The surface this binder covered was mostly helical, a patch of hydrophobic side chains and a tyrosine, bordered by polar and charged groups. It belonged to the phage gp6-like head-tail connector protein from Fusobacteriales.

The target sequence was: MKIEKYSNKMQKFLKQEYGEKEKINNALNIFIQEGKDIAQTMGIEDLTDDNVLLELYAEYRIYSAMGNEKIASFKLSSFNNLIKGILELEKRRSSEKKQAKKKGMLIFNE

The starting minibinder, 75 residues long, was: SMSSFELQEKALALFREGRSLARAGGTKAQFEAVLAELKETLNAAKSQPEPDDFVIRFVERLIAGAEEKIRRMGN

Co-folded model of the target and the binder:
């Protein structure tokens, strides 16, 4: 399941913080959806829940909750850099920058 | 004197607050407060010695979203 994708240290923290598997999965799903929303705001689409980009964001949230600012900062920087890299590759194939701004305008209209 | 990381952390907190308000049916005044903090965050991000383009663009899009939400609530 999704918790297995994370290190033993993160799994131990998640079990301590959220308790049983269902609550852990709910927390991870919230983190994944946040990462998706941020990536979409910046112009990336069609992300699956198991994408490495979203795992980086979830790891950032987990290390931030653990109080490890150094590792949390690295994970967030890695997330940002991967978004930049994906967008640069897509820029080579096609132009799509206009859609990212419009999606940012709708981010609070759920 | 906030770092780029700290400014991005603040932007993410404001993003989460705005999303929570949207789900809970937050008031126009609550979104206006989020917008004001987003504008302060943008000014701080642009004023950094080495501004982080990712943070600036992210906050600009959050500002656009908050402004659109407030506009739709204006009657």
């Amino acid at each position: 399941m999704k918790i297995e994708k994370y290190s033993n240290k993160m799994q131990k923290f998640l079990k301590q913080e959220y308790g049983e598997k269902e609550k852990i999965n709910n927390a991870l799903n919230i983190f994944i959806q946040e990462g998706k929303d941020i990536a979409q705001t910046m112009g990336i689409e069609d992300l699956t829940d198991d994408n490495v980009l979203l795992e980086l964001y979830a790891e950032y949230r987990i290390y931030s909750a653990m109080g490890n600012e150094k590792i949390a900062s690295f994970k967030l920087s890695s997330f940002n850099n991967l978004i930049k890299g994906i967008l640069e590759l897509e820029k080579r194939r096609s132009s799509e920058k206009k859609q990212a701004k419009k999606k940012g305008m709708l981010i609070f209209n759920e | 004197s906030m770092s780029s990381f700290e400014l991005q952390e603040k932007a993410l907190a404001l993003f989460r607050e705005g999303r929570s308000l949207a789900r809970a049916g937050g008031t126009k005044a609550q979104f206006e407060a989020v917008l004001a903090e987003l504008k302060e965050t943008l000014n701080a991000a642009k004023s950094q010695p080495e501004p982080d383009d990712f943070v600036i663009r992210f906050v600009e899009r959050l500002i656009a979203g908050a402004e659109e939400k407030i506009r739709r609530m204006g009657n």

Every structure and outcome here was computed, with nothing measured in a lab. The binder presented its first and third helices to the target. Mutations were always in the binder, and each mutant was compared with the parent, the best design up to that point.

We begin with R to K at position 72, in helix 3, where arginine rested against the target's N109. Once lysine was in the sequence, predicted affinity was higher, and this mutant became the parent. Lysine only grazed the target's L106 and N109, so the contacts did not explain the gain.

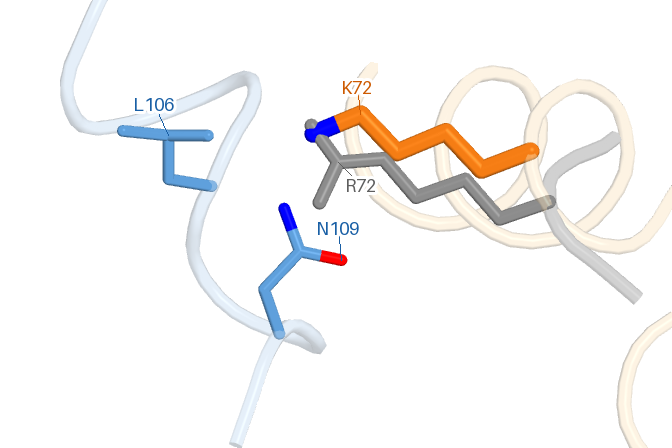
R to K at position 72, with the old side chain gray, the new one orange, and target residues L106 and N109 blue. Dashes in these pictures mark polar contacts in a single prediction; only those that persist from model to model count as bonds in the text.

In helix 1 came F to I at position 5. The phenylalanine lay against the target's Y60, E69, A72, S73 and L76. When isoleucine was introduced, predicted binding was greatly weakened. Only the L76 contact survived, suggesting that a smaller, branched side chain could not span this patch.

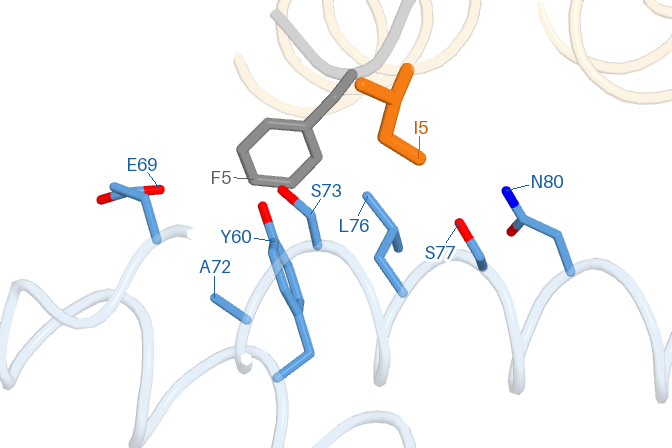
F to I at position 5, with target residues including Y60, S73 and L76.

Next was E to W at position 9, where glutamate touched and hydrogen-bonded to the target's Y60. Following this mutation, modelled binding was sharply reduced. Tryptophan could not be placed reliably; its bulk and the loss of the carboxylate were plausible causes.

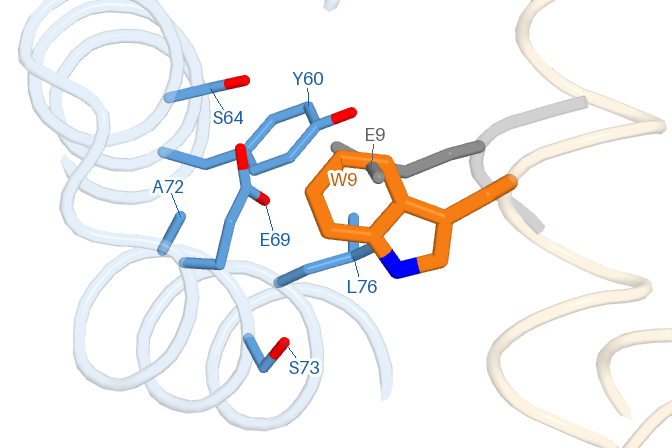
E to W at position 9, with target residues including Y60 and S64.

One mutant combined Q to F at position 8, F to K at position 15 and G to M at position 65. On the target, glutamine touched L76 and hydrogen-bonded to N80, phenylalanine covered D37 and I38, and glycine brushed F108. With all three in place, predicted affinity was lower. The N80 bond disappeared, lysine and methionine made only glancing contacts, and the binder's L12 left the target's Y60 and L76. No single mutation could be blamed.

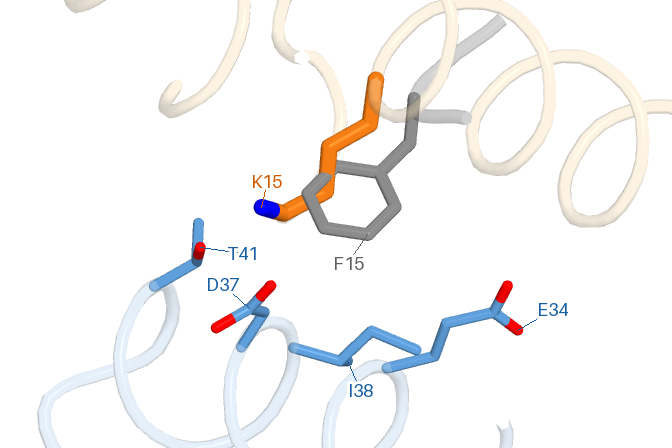
F to K at position 15, with target residues E34, D37, I38 and T41.

Then came R to D at position 57, where arginine leaned on the target's M42. When aspartate entered the parent, predicted binding improved, and the mutation was kept. Aspartate still touched M42, while the binder's R61 lost its hydrogen bond to that residue's backbone. The contacts offered no clear explanation.

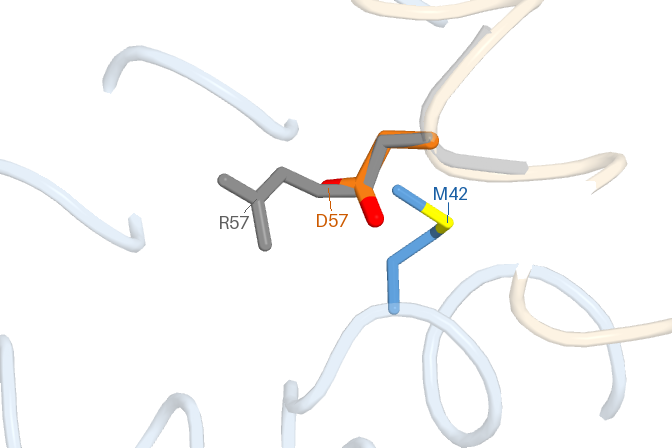
R to D at position 57, with target residue M42.

Another mutant carried A to L at position 22, F to Q at position 58 and E to M at position 68. On the target, alanine met F108 and E110, phenylalanine met I38, T41 and M42, and glutamate met M105. Following these mutations, computed binding was essentially unaltered, and the parent stayed. Of those contacts, only position 58's with M42 remained. A new hydrogen bond from the binder's E9 to the target's S64 may have helped compensate.

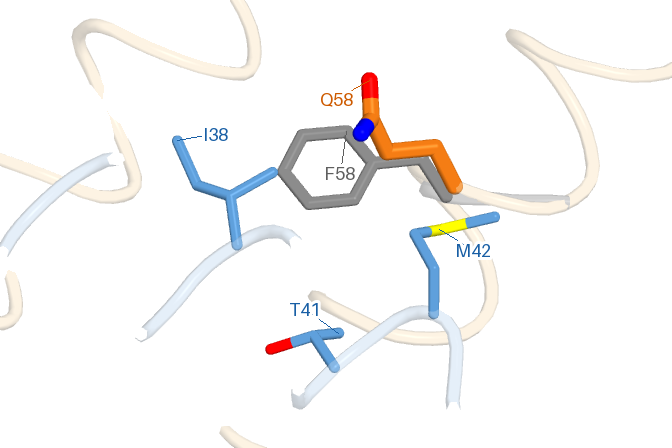
F to Q at position 58, with target residues I38, T41 and M42.

Now consider R to L at position 61. This arginine lay across the target's T41 and M42 and hydrogen-bonded to the T41 backbone. Once leucine was there, predicted affinity was far lower. Leucine touched both residues, plus the target's A100, K101 and G104, but made no hydrogen bond, and the binder's D57 and F58 lost contacts. A purely hydrophobic side chain seemed ill suited here.

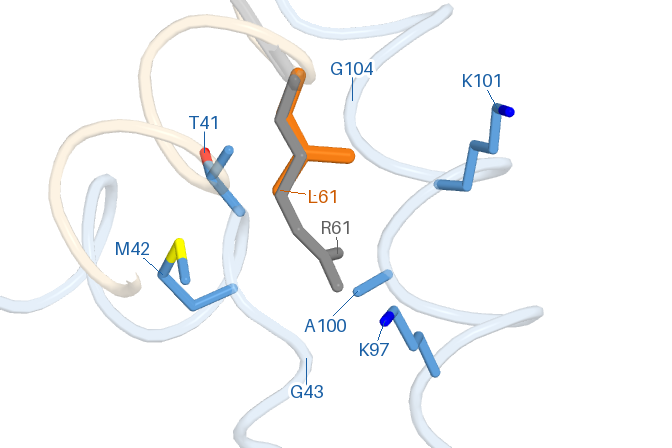
R to L at position 61, with target residues including T41, M42 and A100.

L to M at position 12 arrived with G to L at position 18 and L to F at position 62. The binder's L12 sat against the target's I38, Y60 and L76; G18 skimmed the target's F108, and L62 its I107 and F108. When these were introduced, modelled binding weakened severely. Methionine retained only L76, while the new leucine met F108 and the phenylalanine T41. The binder's F5, Q8 and F58 also lost contacts, so the combination may have disturbed neighboring packing.

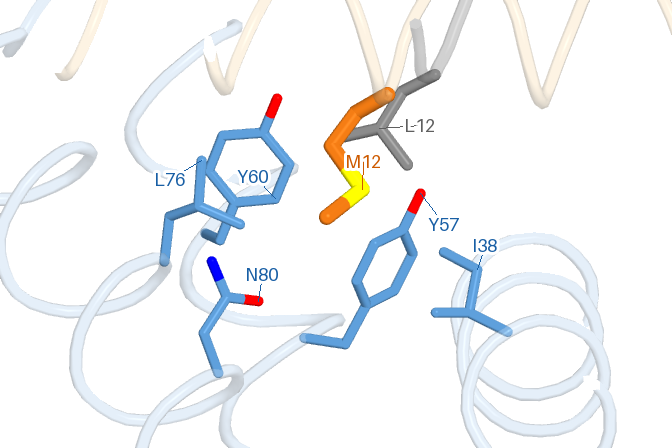
L to M at position 12, with target residues including I38, Y60 and L76.

The next combination was S to N at position 4, L to Q at position 12 and R to K at position 19. Serine had no stable partner. On the target, leucine touched I38, Y60 and L76, while arginine formed salt bridges with D37 and E110, hydrogen-bonded to the I107 backbone and touched F108. Following these mutations, predicted binding was enhanced, and all three were carried forward. Asparagine stayed unengaged, glutamine kept only I38, and lysine only the D37 bridge. These sparser contacts left the gain unexplained.

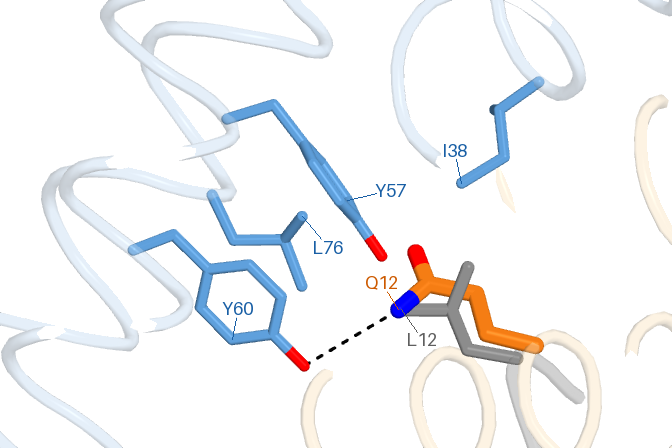
L to Q at position 12, with target residues I38, Y57, Y60 and L76.

Q to T at position 8 replaced the glutamine that touched the target's L76 and hydrogen-bonded to N80. With threonine in the sequence, expected affinity was much lower. It kept L76 but was probably too short to reach N80. A new salt bridge from the binder's D53 to the target's K84 did not make up the difference.

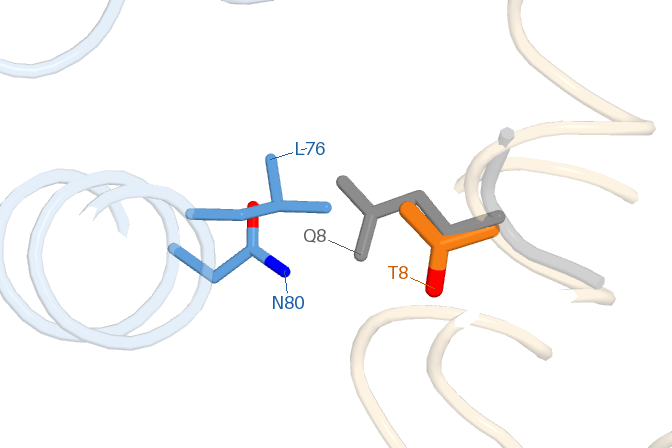
Q to T at position 8, with target residues L76 and N80.

K to R at position 72 restored the original residue where lysine now had no lasting contact. When arginine returned, predicted binding was left essentially unchanged, so lysine stayed. Arginine grazed the target's L106 and N109, and the binder's K19 gained a bridge to the target's E110. Lysine's earlier advantage may have depended on the surrounding sequence.

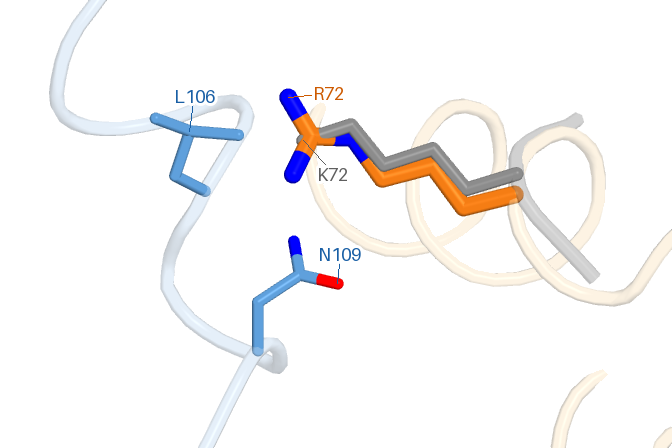
K to R at position 72, with target residues L106 and N109.

D to P at position 57 replaced the aspartate resting on the target's M42. Following this mutation, modelled binding was about the same, and aspartate was retained. Proline also touched M42, suggesting that removing arginine had mattered more than adding negative charge.

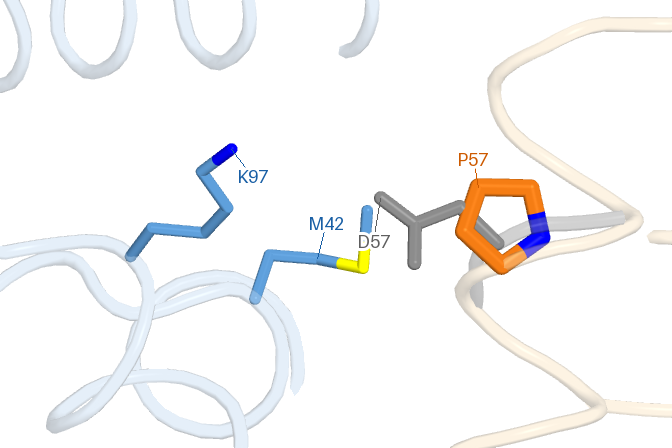
D to P at position 57, with target residues M42 and K97.

G to W at position 65 put a large ring where glycine had no regular partner. Once it was in, predicted affinity was essentially unchanged, and glycine stayed. Tryptophan found no partner either, so this position probably lay outside the main interface.

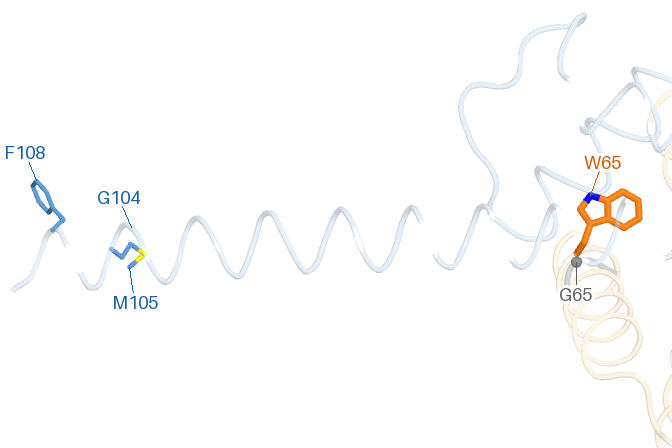
G to W at position 65, with target residues G104, M105 and F108.

F to S at position 5 came with G to M at position 18 and A to R at position 22. Only the phenylalanine had been engaged, on the target's patch around Y60 and L76. When these entered the parent, computed binding weakened. Serine just brushed L76, the other two remained unengaged, and the binder shifted. Losing the ring was a likely cause, though not isolated here.

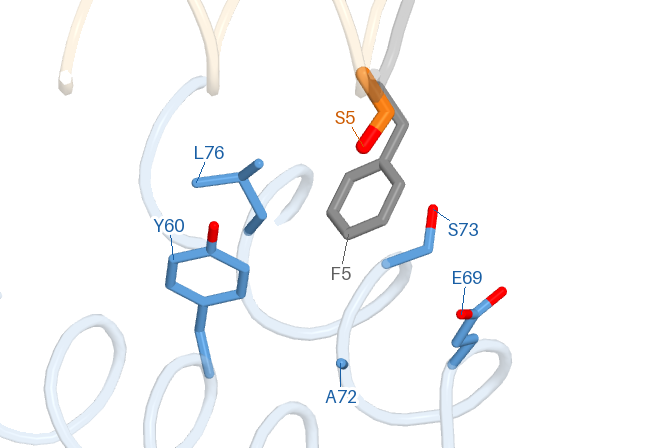
F to S at position 5, with target residues Y60, E69, A72, S73 and L76.

In helix 3, R to K at position 61 accompanied G to N at position 65 and E to D at position 68. Only arginine had consistent partners, the target's T41 and M42. Following these mutations, predicted binding was largely unaltered, and none was kept. Lysine touched both residues without the backbone hydrogen bond, apparently an adequate substitute, while asparagine grazed T41.

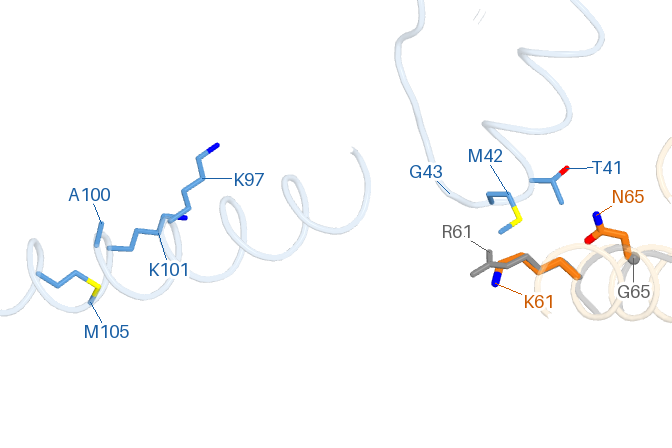
R to K at position 61 and G to N at position 65, with target residues including T41 and M42.

R to K at position 61 was also made alone, removing the arginine bonded to the target's T41 backbone. With lysine in place, expected affinity was about the same, and arginine stayed. Lysine again lay on T41 and M42, so that hydrogen bond appeared dispensable.

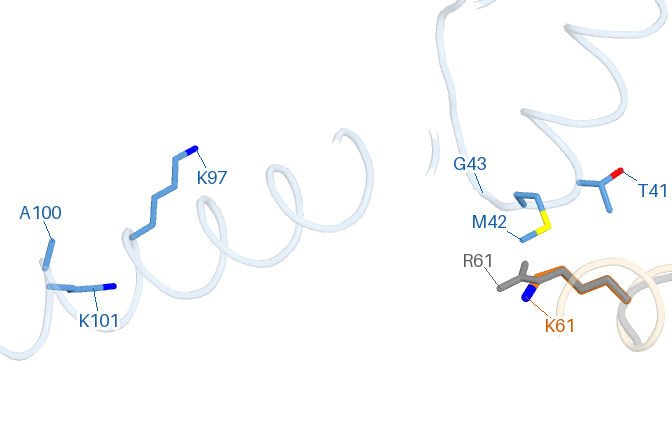
R to K at position 61, with target residues including T41, M42 and G43.

F to D at position 5 was joined by A to E at position 13 and, in helix 2, F to L at position 31. The binder's F5 covered the target's Y60 and L76 patch; the others had no stable contacts. When all three were introduced, predicted binding weakened greatly. Aspartate touched L76 and hydrogen-bonded to the target's S73, probably a poor exchange for the ring. The other two stayed unengaged.

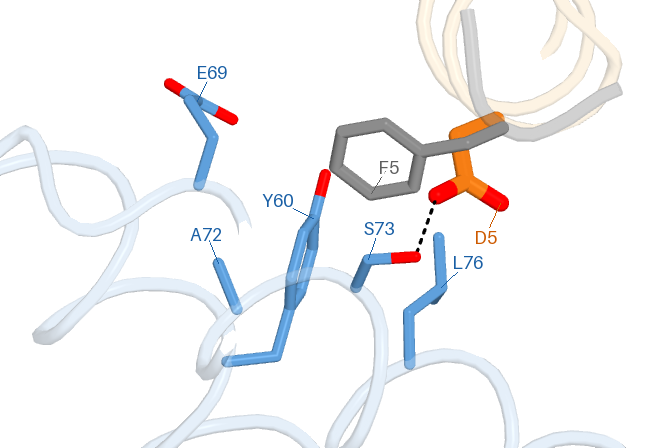
F to D at position 5, with target residues Y60, E69, A72, S73 and L76.

F to D at position 5 then appeared alone, taking the same ring off the same patch. Following this mutation, computed binding was steeply reduced, so it sufficed without its companions. Aspartate made only the hydrogen bond to the target's S73. As with isoleucine and serine, lost aromatic packing was the likely reason.

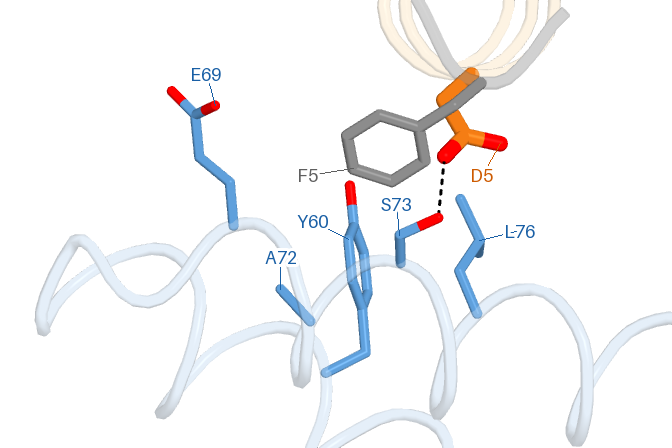
F to D at position 5, with target residues including Y60, E69 and S73.

R to Y at position 61 exchanged the arginine on the target's T41 and M42 for an aromatic residue. Once tyrosine was in the sequence, predicted affinity was essentially unchanged, and the parent stood. Tyrosine touched both without the backbone bond. Like arginine and lysine, and unlike leucine, it offered length and a polar tip, which may have suited this site.

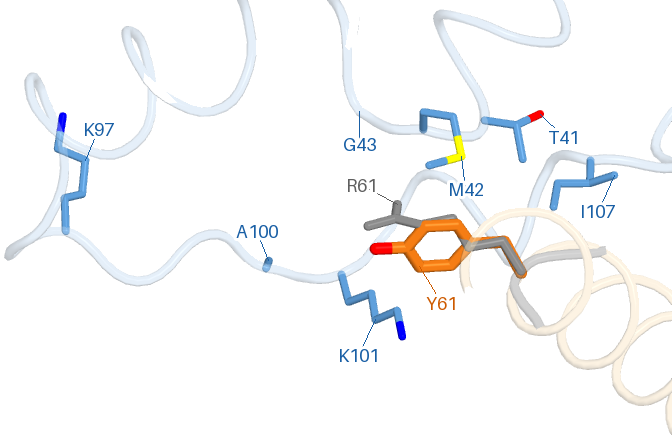
R to Y at position 61, with target residues including T41, M42 and I107.

The best design overall therefore carried N4, Q12, K19, D57 and K72. It was predicted to bind far better than the start, with a confidently modelled interface.

Its sequence was: SMSNFELQEKAQALFREGKSLARAGGTKAQFEAVLAELKETLNAAKSQPEPDDFVIDFVERLIAGAEEKIRKMGN

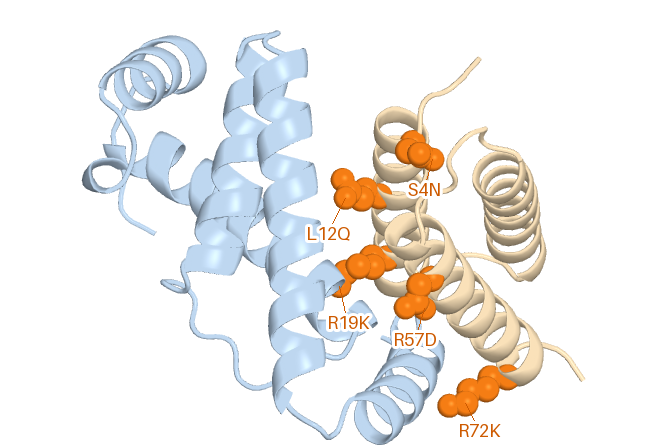
The final complex, with the target pale blue, the binder pale orange, and side chains differing from the start as orange spheres.

So what did this target want from a binder? In helix 1, the predictions favored phenylalanine at position 5, spread over the target's Y60 and L76 patch, glutamine at 8 to reach the target's N80, and glutamate at 9 to hydrogen-bond with Y60. The best design also placed Q12 and F15 against the target's I38, and paired R16 and K19 with the target's acidic E34 and D37, although none of these was tested alone.

In helix 3, the binder's F54 and F58 covered the area around the target's M42; F54 was never varied, and F58 was replaceable in one combination. The predictions favored aspartate or proline over arginine at 57, and a long side chain with a polar end at 61, while position 65 tolerated bulk. They argued against leucine at 61, threonine at 8, tryptophan at 9, and giving up the aromatic ring at 5.